The target is a DUF6471 domain-containing protein from Herbaspirillum.

Target sequence: MSESHSPWIGLTARIVRVVLARQDVSYAKLVSGLAELGYVDDEKPLAARVSMGRIRLSLLLQIMKVANCPVPLLWREALSAEDVSVTEQEQWEFRASRVIAAEMSQCPLATVDEVTHKLVALGAGHTEKTLANQIHSGEMFLPVFLRFAVILRSPSLALFVDYSELLDVAAMEMRANEVDGS

Starting antibody Fv, numbered sequentially along each chain: VH: EVQLVESGPALVKPTQTLTLTCSFSGFSLDTYYIMLSWIRQPPGKALEWLALIGDPYDEDYITYSSSLKTRLTISKDTSKSQVVLTMTNMDPVDTATYYCARADYTQGMFYQFPALWGRGTLVTVSS VL: QPVLTQPPSASGTPGQRVTISCSGSSSNIRNYEVSWYQQVPGTAPKLLIYGNSKRESGVPDRFSGSKSATSASLAISGLQSEDEADYYCAATEFIIFTGIVFGGGTKLTVL

Here is the predicted structure of the unmutated complex.
């Protein structure tokens, strides 16, 4: 299954729509709120980005902030982090790296190498080295983060999507990759 | 201290239903990290996985061995700290030591292998 | 699901290194994680190796595991008489739990 038709993209779009719908936030309100957080876009391009799954984890965190969405308990400390020497957008990338670190901390026996190996098996579309850099930097697209959450068996996304749906998508991806990787 | 103890009849006649209980202490099925399996071993033969109950997101998640699933039912009783396996239509080939086993983890489900095993209980099926 | 094939027996003398193989027949094991169990007759299996190569707490470092897309291996260095036991590989799919596949077991004799 190509990434352009990947069910991971559908789940990404659904998560954003759930966040907005629960808090009754229109794309107009979202665009203006994101601009206050340092992310500038227009309604149509933003809606297209959401529908195509071209959203970084940092943008999801910004969307949740604008929507005043309840956050997973595990992410609360990460989302309050500040580095006074960086731009507002870089703050959100830093917070994304802190969210990823918080998730990793729940699986202390797992190594970055083991996680990146499994991300590749789930069709993340990057090398293990690139994925390791994304884990450390927070520069990870949301479809990759969904794979990451499945691999760690993280309950954090339960606010937005049933874990069984994440598992079904992962199973489809593993079966597709077995055919290609043989 | 975590312990698993299997109990049930030592002798079962062909066609009868076997009921096995795994009693555990030192952990709770309310913990979302619990995955508990039944595994059997016929005398002198290999280990065979039978069933699993539990999952971080679905405490009632249940999976059975594909070859035996029409004969197996697994359930839990959280208040009694027990997991129960029933196996219908027993046959002499089902003579085995039956084990319950749990994955050894406290903070996640990253590794899903049975690590903590009970002592096992021998069940003989004969007429 | 794969079928895991082990040699039915292996042997070595004290101090030697012995390797026990575990092959996925009919399909690769790329998306499976392998564990290894030691079973002394009359006792429950004991976990030695999980996650392909990680040693369980209390297991000596002379036990090691490895895995490729098609097979897994348990190596025992510095063989000792107490290592005489049955050894089982097991595989689980690393994302979705669909059960545990056990190998047929290898009886290790220490000569």
């Amino acid at each position: 299954m190509s990434e352009s038709h990947s069910p991971w993209i559908g789940l990404t779009a659904r998560i954003v729509r759930v966040v907005l719908a629960r808090q009754d936030v229109s794309y107009a309100k979202l665009v203006s709120g994101l601009a206050e957080l340092g992310y500038v876009d227009d309604e149509k391009p933003l809606a297209a980005r959401v529908s195509m799954g071209r959203i970084r984890l940092s943008l999801l965190l910004q969307i949740m902030k604008v929507a005043n969405c309840p956050v997973p308990l595990l992410w609360r400390e990460a989302l309050s982090a500040e580095d006074v020497s960086v731009t507002e957008q870089e703050q959100w990338e830093f917070r994304a790296s802190r969210v990823i670190a918080a998730e990793m901390s729940q699986c202390p026996l797992a190594t970055v190498d083991e996680v990146t190996h499994k991300l590749v098996a789930l069709g993340a579309g990057h090398t293990e080295k690139t994925l390791a850099n994304q884990i450390h930097s927070g520069e990870m697209f949301l479809p990759v983060f969904l794979r990451f959450a499945v691999i760690l068996r993280s309950p954090s996304l339960a606010l937005f999507v049933d874990y069984s749906e994440l598992l079904d998508v992962a199973a489809m991806e593993m079966r597709a990759n077995e055919v290609d990787g043989s | 201290e975590v312990q698993l103890v299997e109990s049930g009849p030592a002798l079962v006649k062909p066609t009868q239903t076997l009921t096995l209980t795994c009693s555990f202490s030192g952990f709770s099925l309310d913990t979302y990290y619990i995955m508990l399996s039944w595994i059997r071993q016929p005398p002198g033969k290999a280990l065979e996985w039978l069933a699993l109950i539990g999952d971080p997101y679905d405490e009632d998640y249940i999976t059975y061995s594909s070859s035996l699933k029409t004969r197996l039912t697994i359930s839990k009783d959280t208040s009694k700290s027990q997991v129960v396996l029933t196996m219908t239509n027993m046959d002499p080939v089902d003579t085995a030591t039956y084990y319950c086993a749990r994955a050894d983890y406290t903070q996640g489900m990253f590794y899903q292998f049975p690590a903590l095993w009970g002592r096992g209980t021998l069940v003989t099926v004969s007429s | 699901q794969p079928v895991l094939t082990q040699p039915p027996s292996a042997s070595g003398t004290p101090g030697q290194r012995v390797t026990i193989s575990c092959s996925g027949s009919s399909s690769n094991i790329r998306n499976y994680e392998v564990s290894w169990y030691q079973q002394v007759p009359g006792t429950a299996p004991k976990l030695l190796i999980y996650g392909n190569s990680k040693r369980e707490s209390g297991v000596p470092d002379r036990f090691s595991g490895s895995k490729s897309a098609t097979s897994a291996s348990l190596a025992i260095s510095g063989l000792q008489s107490e290592d005489e036991a049955d050894y089982y590989c097991a595989a689980t799919e690393f994302i979705i739990f669909t059960g545990i596949v056990f190998g047929g077991g290898t009886k290790l004799t220490v000569l």

All structures here, and all verdicts on whether binding rises, falls or holds, are computed rather than measured.

## Design 1

Problem: Heavy-chain Phe110 packs against the target's Ala110, Val115, Lys118, Ile151 and Leu152, and light-chain Ile96 against Leu167 and Ala171. What does tyrosine in place of each do?

Solution: The design is predicted to bind more weakly, so the starting antibody remains the reference, the best so far. No reliable pose emerges. Both sites are largely nonpolar and may accommodate a hydroxyl poorly.

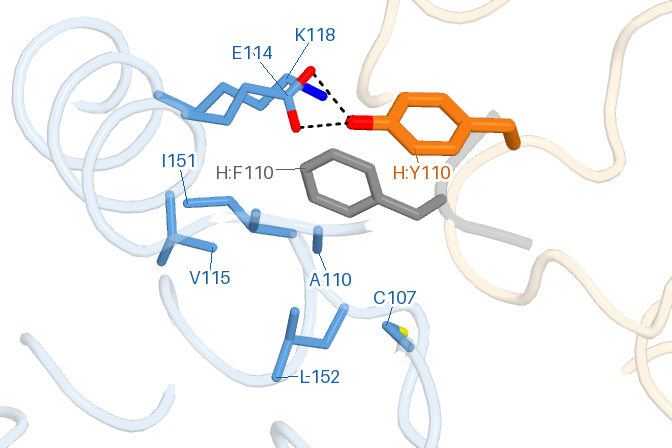
Tyrosine (orange) in place of heavy-chain Phe110 (gray), with target residues including Val115 and Ile151 in blue. These views use one predicted model apiece and draw its polar contacts as dashes; the discussion ignores those that don't recur across predictions.

## Design 2

Problem: Light-chain Asn31 rests on the target's Met174, while light-chain framework residue Tyr50 grazes Leu109. What follows from serine in place of Asn31 and valine in place of Tyr50?

Solution: Predicted binding is weaker, and the reference stays. The antibody cannot be placed with confidence, and the modest original contacts do not explain the loss.

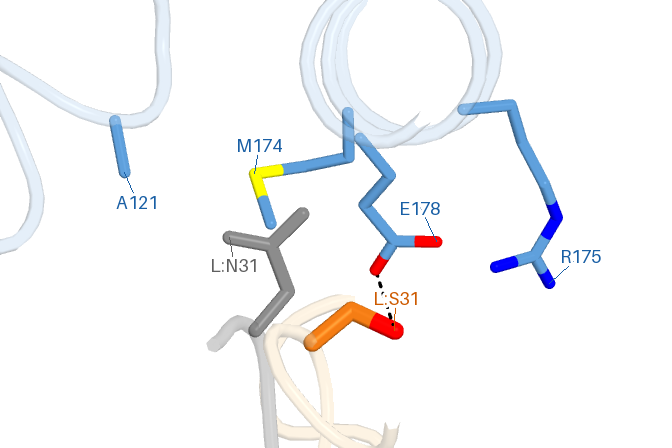
Serine in place of light-chain Asn31, with target Met174 and Glu178.

## Design 3

Problem: In the heavy chain, Pro56 brushes the target's Arg153. Tyr57 hydrogen-bonds to the backbone of Arg153 and Ser154 and packs against both, plus Pro155 and Tyr163. How do valine in place of Pro56 and proline in place of Tyr57 fare?

Solution: This design is predicted to bind more tightly and becomes the reference. Val56 lightly touches Tyr163, Pro57 packs against Pro155 and Tyr163, and heavy-chain Tyr33 gains contact with Arg153. Moving the proline may reshape the loop enough to outweigh the lost hydrogen bonds.

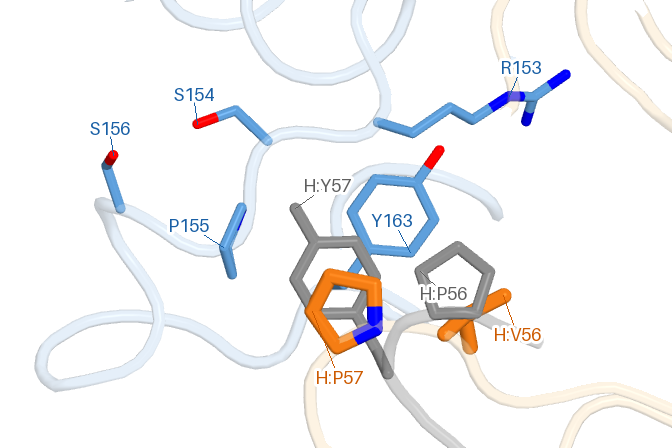
Valine and proline in place of heavy-chain Pro56 and Tyr57, with target Pro155 and Tyr163.

## Design 4

Problem: Heavy-chain Phe110 now also touches the target's Cys107 and Glu114. Light-chain Glu93 forms a salt bridge with Arg175 but lies near the like-charged Glu178. What about isoleucine in place of Phe110 and leucine in place of Glu93?

Solution: The pair is predicted to bind more weakly and is dropped. Ile110 packs only against Ala110, with a backbone hydrogen bond to Arg153, and Leu93 meets Met174. Lost packing and the lost salt bridge could both contribute.

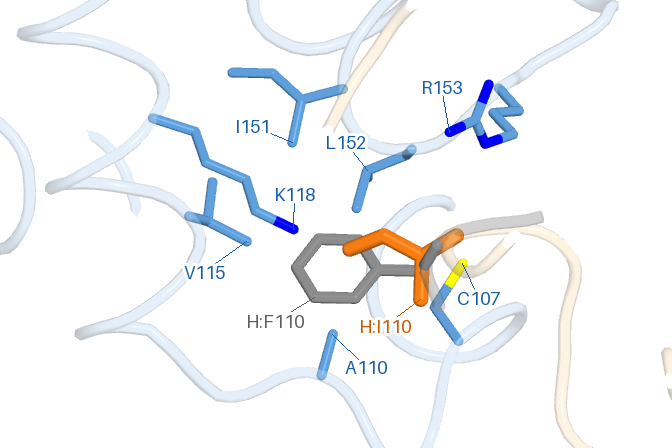
Isoleucine in place of heavy-chain Phe110, with target Ala110 and Arg153.

## Design 5

Problem: Heavy-chain Gln107 lies against the target's Leu109. Heavy-chain Tyr111 and light-chain Lys54 both hydrogen-bond to that leucine's backbone and engage Glu114, by a hydrogen bond and a salt bridge respectively. What happens with isoleucine in place of Gln107, histidine in place of Tyr111 and valine in place of Lys54?

Solution: Predicted binding is much weaker, and the reference holds. No dependable pose is found. Valine cannot pair with Glu114 and histidine lacks tyrosine's reach, so this polar network probably breaks.

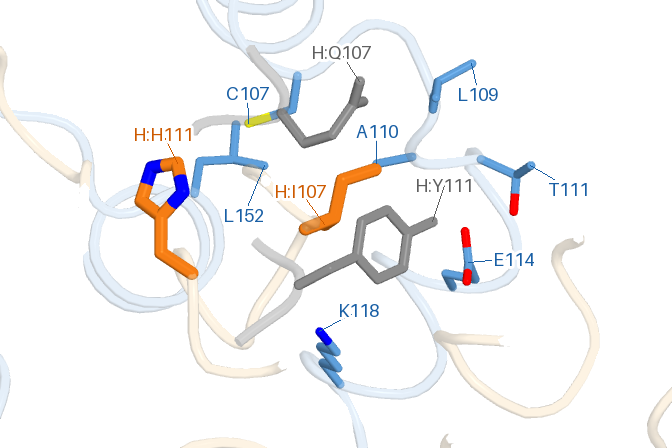
Isoleucine and histidine in place of heavy-chain Gln107 and Tyr111, overlaid on the reference pose with target Leu109 and Glu114.

## Design 6

Problem: Heavy-chain Asp58 packs against the target's like-charged Asp162 and against Tyr163, whose backbone it hydrogen-bonds. Heavy-chain Tyr111 still engages Leu109 and Glu114. What comes of isoleucine in place of Asp58 and valine in place of Tyr111?

Solution: The design is predicted to bind far more weakly and is set aside. Its placement is uncertain. Neither new side chain can hydrogen-bond, which may cost more than removing the repulsion saves.

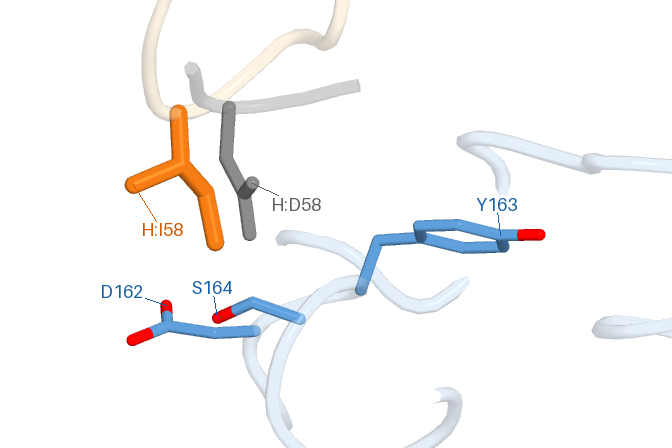
Isoleucine in place of heavy-chain Asp58, overlaid on the reference pose with target Asp162 and Tyr163.

## Design 7

Problem: Heavy-chain Asp58 contacts the target's Asp162 and Tyr163, and light-chain Lys54 pairs with Glu114. How does binding respond to phenylalanine in place of Asp58 and leucine in place of Lys54?

Solution: It is predicted to weaken sharply, leaving the reference unchanged. No trustworthy pose appears. Nonpolar groups again replace polar partners, a likely cause, though neither mutation is tested alone.

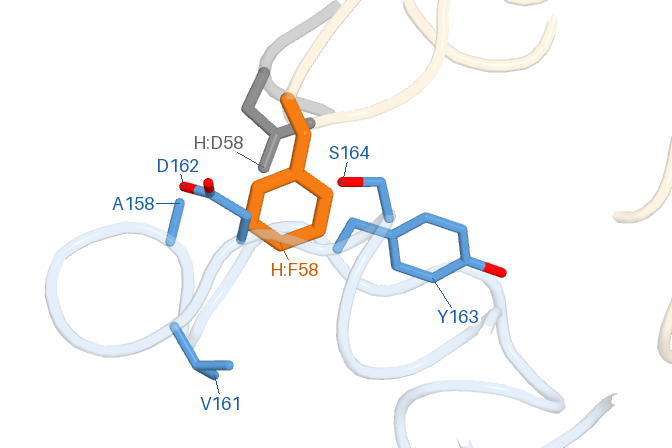
Phenylalanine in place of heavy-chain Asp58, overlaid on the reference pose with target Asp162, Tyr163 and Ser164.

## Design 8

Problem: Heavy-chain Pro57 sits against the target's Pro155 and Tyr163. Light-chain Ile95 touches Leu122 and Ile151 and makes a backbone hydrogen bond to Arg153, while Ile96 covers Leu167 and Ala171. What results from tyrosine in place of Pro57, glutamine in place of Ile95 and alanine in place of Ile96?

Solution: The antibody is predicted to bind much more weakly, so none is kept. The pose is unresolved. Polar glutamine and small alanine probably cover the hydrophobic surface poorly, and undoing the proline may add to the loss.

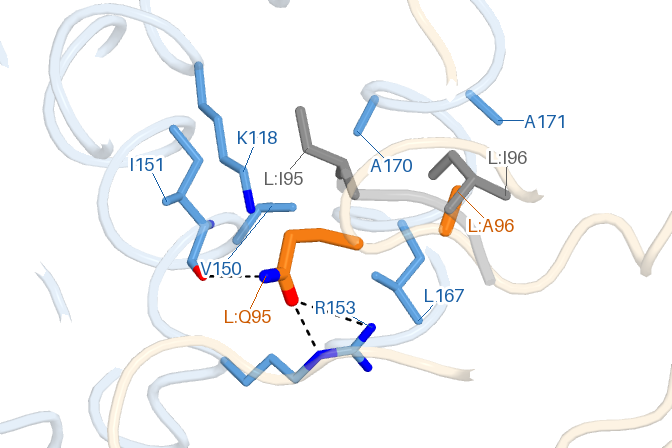
Glutamine and alanine in place of light-chain Ile95 and Ile96, with target Ile151, Leu167 and Ala171.

## Design 9

Problem: Heavy-chain Tyr105 has no lasting target contact, and heavy-chain Met109 makes a backbone hydrogen bond to the target's Arg153. What does arginine in place of each do?

Solution: Tighter binding is predicted, making this the reference. Arg109 forms a salt bridge with Glu103, hydrogen-bonds to the Leu152 backbone and packs against Gln106, Cys107 and Arg153. Its length and charge plausibly help, though Arg105, without steady contacts, could act indirectly.

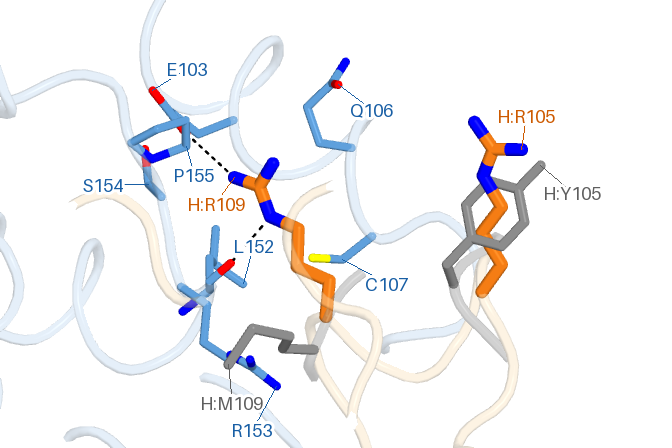
Arginine in place of heavy-chain Tyr105 and Met109, with target Glu103, Gln106 and Leu152.

## Design 10

Problem: Heavy-chain Gly108 makes no steady contact, and light-chain Asn31 touches the target's Met174. What is the effect of arginine in place of Gly108 and glutamine in place of Asn31?

Solution: The design is predicted to bind about as tightly, and the reference stands. Arg108 finds no partner and Gln31, another amide, keeps the Met174 contact. Heavy-chain Asp58 loses its hydrogen bonds to Ser164, apparently at little net cost.

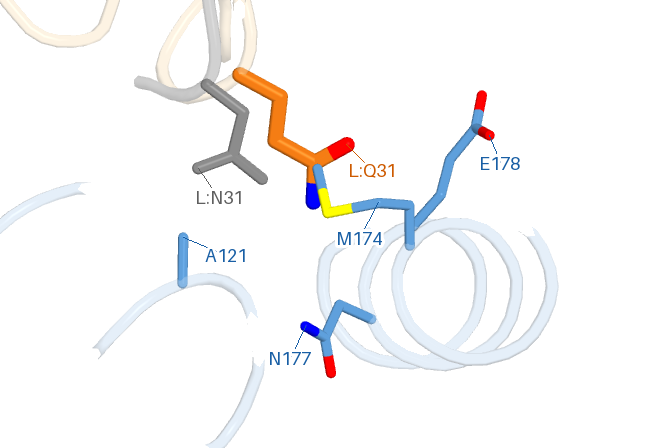
Glutamine in place of light-chain Asn31, with target Met174 and Asn177.

## Design 11

Problem: Heavy-chain Phe110 fills the target's pocket around Val115 and Ile151, and light-chain Ile96 spans Leu167, Ala170, Ala171 and Met174. How do histidine in place of Phe110 and tryptophan in place of Ile96 compare?

Solution: Far weaker binding is predicted, and both are discarded. No convincing pose forms. Histidine may be too polar for the pocket, and tryptophan too bulky against the helix.

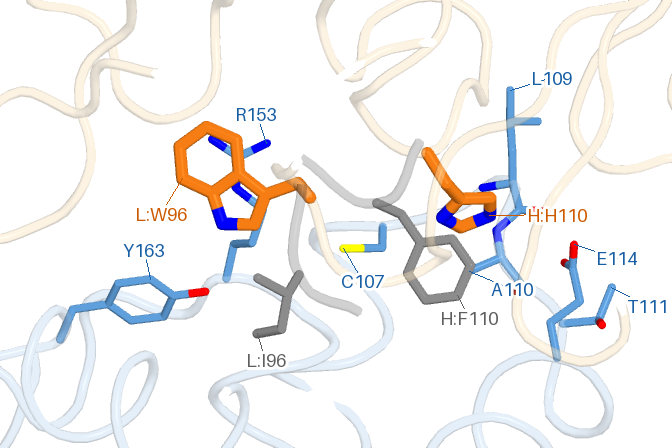
Histidine and tryptophan in place of heavy-chain Phe110 and light-chain Ile96, overlaid on the reference pose with target Ala110, Glu114 and Tyr163.

## Design 12

Problem: Light-chain Phe94 packs against the target's His117, Lys118 and Ala121, and its neighbor Ile95 against Lys118, Leu122 and Met174. What happens with isoleucine in place of Phe94 and valine in place of Ile95?

Solution: The design is predicted to bind more tightly and takes over as the reference. Ile94 packs against Lys118 and hydrogen-bonds to it through the backbone, while Val95 retains Lys118 and Leu122. Smaller hydrophobic side chains may let the loop settle closer.

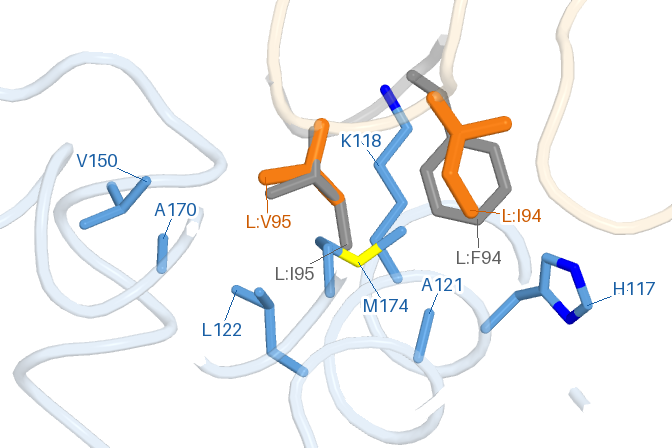
Isoleucine and valine in place of light-chain Phe94 and Ile95, with target Lys118 and Leu122.

## Design 13

Problem: Heavy-chain Phe110 occupies its pocket, and light-chain Glu33 forms a salt bridge with the target's Lys118, near the like-charged Glu114. What about isoleucine in place of Phe110 and tyrosine in place of Glu33?

Solution: Predicted binding falls steeply, so the reference remains. Ile110 reaches only Cys107 and Ala110, Tyr33 packs against and hydrogen-bonds to Lys118, and heavy-chain Asp58 lets go of Tyr163 and the Ser164 backbone. Losing the charge pair may compound the thinner packing.

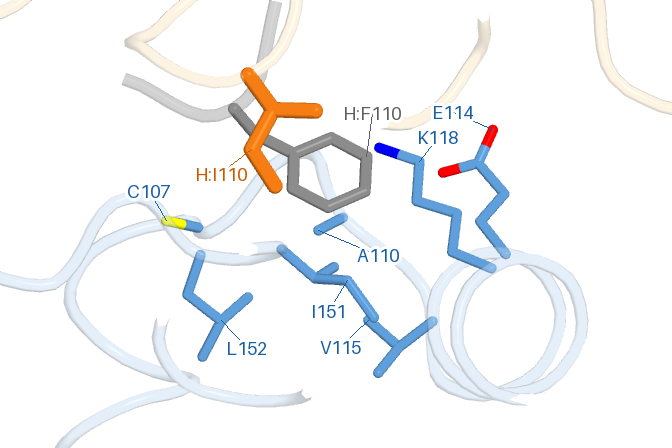
Isoleucine in place of heavy-chain Phe110, with target Cys107, Ala110 and Lys118.

## Design 14

Problem: Heavy-chain Tyr33 hydrogen-bonds to the backbone of the target's Arg153 and packs against Arg153 and Pro155, while heavy-chain Phe110 reaches Val115 and Ile151. What follows from leucine in place of Tyr33 and isoleucine in place of Phe110?

Solution: This pair is predicted to bind much more weakly and is not retained. Leu33 keeps only its Arg153 packing, Ile110 touches just Ala110 and Lys118, and heavy-chain Arg109 loses its salt bridge. Shrinking both aromatics probably loosens the heavy chain's hold.

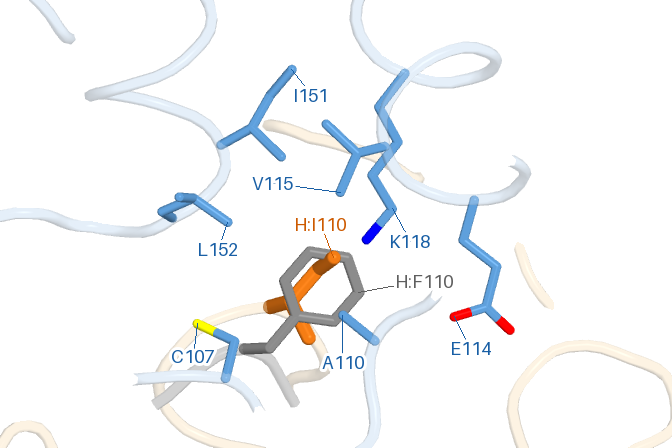
Isoleucine in place of heavy-chain Phe110, with target Ala110, Val115 and Lys118.

## Design 15

Problem: Heavy-chain Phe110 sits in the same pocket, heavy-chain Gln112 skims the target's Arg153, and light-chain Ile100 has no steady contact. What results from isoleucine in place of Phe110, aspartate in place of Gln112 and valine in place of Ile100?

Solution: The design is predicted to bind more tightly and becomes the reference. The pose shifts, and Asp112 forms a salt bridge with Arg153, while heavy-chain Arg109 loses its bridge to Glu103. Ile110 packs against Cys107, Ala110, Glu114, Val115 and Lys118, and Val100 still has no steady contact. The new charge pair may seat isoleucine better than before, though no mutation is isolated.

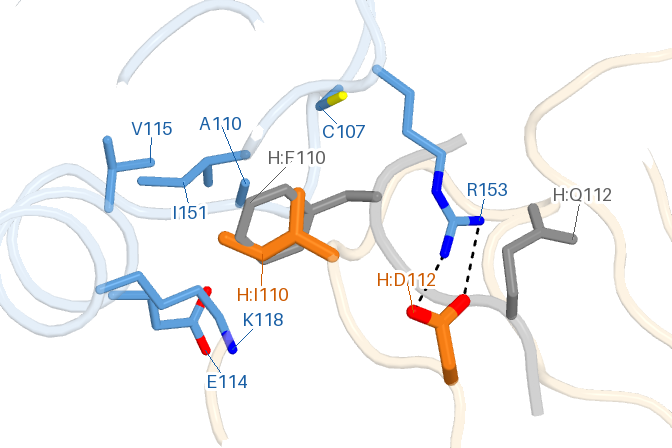
Isoleucine and aspartate in place of heavy-chain Phe110 and Gln112, with target Val115, Lys118 and Arg153.

## What the predictions favor

Design 15 is the best overall, predicted to bind far more tightly than the starting antibody. It carries heavy-chain Val56, Pro57, Arg105, Arg109, Ile110 and Asp112, and light-chain Ile94, Val95 and Val100.

Final sequence: VH: EVQLVESGPALVKPTQTLTLTCSFSGFSLDTYYIMLSWIRQPPGKALEWLALIGDVPDEDYITYSSSLKTRLTISKDTSKSQVVLTMTNMDPVDTATYYCARADRTQGRIYDFPALWGRGTLVTVSS VL: QPVLTQPPSASGTPGQRVTISCSGSSSNIRNYEVSWYQQVPGTAPKLLIYGNSKRESGVPDRFSGSKSATSASLAISGLQSEDEADYYCAATEIVIFTGVVFGGGTKLTVL

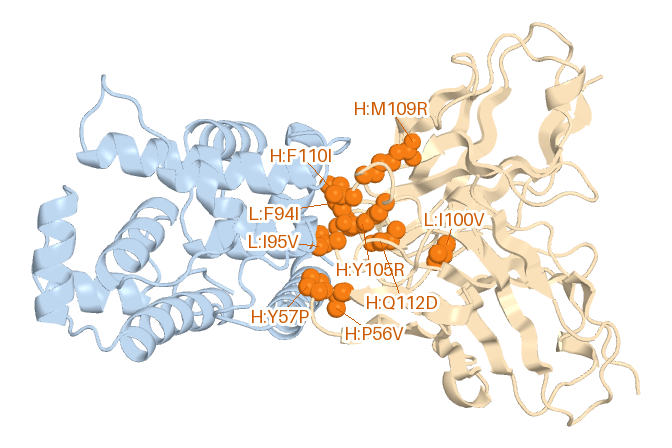
The final complex, with the target pale blue, the antibody pale orange and mutated side chains as orange spheres.

The predictions favor nonpolar packing surrounded by matched charges. Heavy-chain position 110 suits phenylalanine, or isoleucine alongside Asp112 and light-chain Val100. Compact hydrophobic residues at light-chain 94 to 96 cover the target's Ala121, Leu122 and Leu167, while heavy-chain Val56 and Pro57 lie against Tyr163.

The target's Glu114 pairs with heavy-chain Tyr111 and light-chain Lys54, its Lys118 with light-chain Glu33, and its Arg153 with heavy-chain Asp112. Heavy-chain Asp58 bonds to the backbone of Tyr163 and Ser164.

Although every mutation was tested in combination, the predictions argue against stripping these polar partners, adding polar rings at heavy-chain 110, or putting aromatics or alanine at light-chain 96.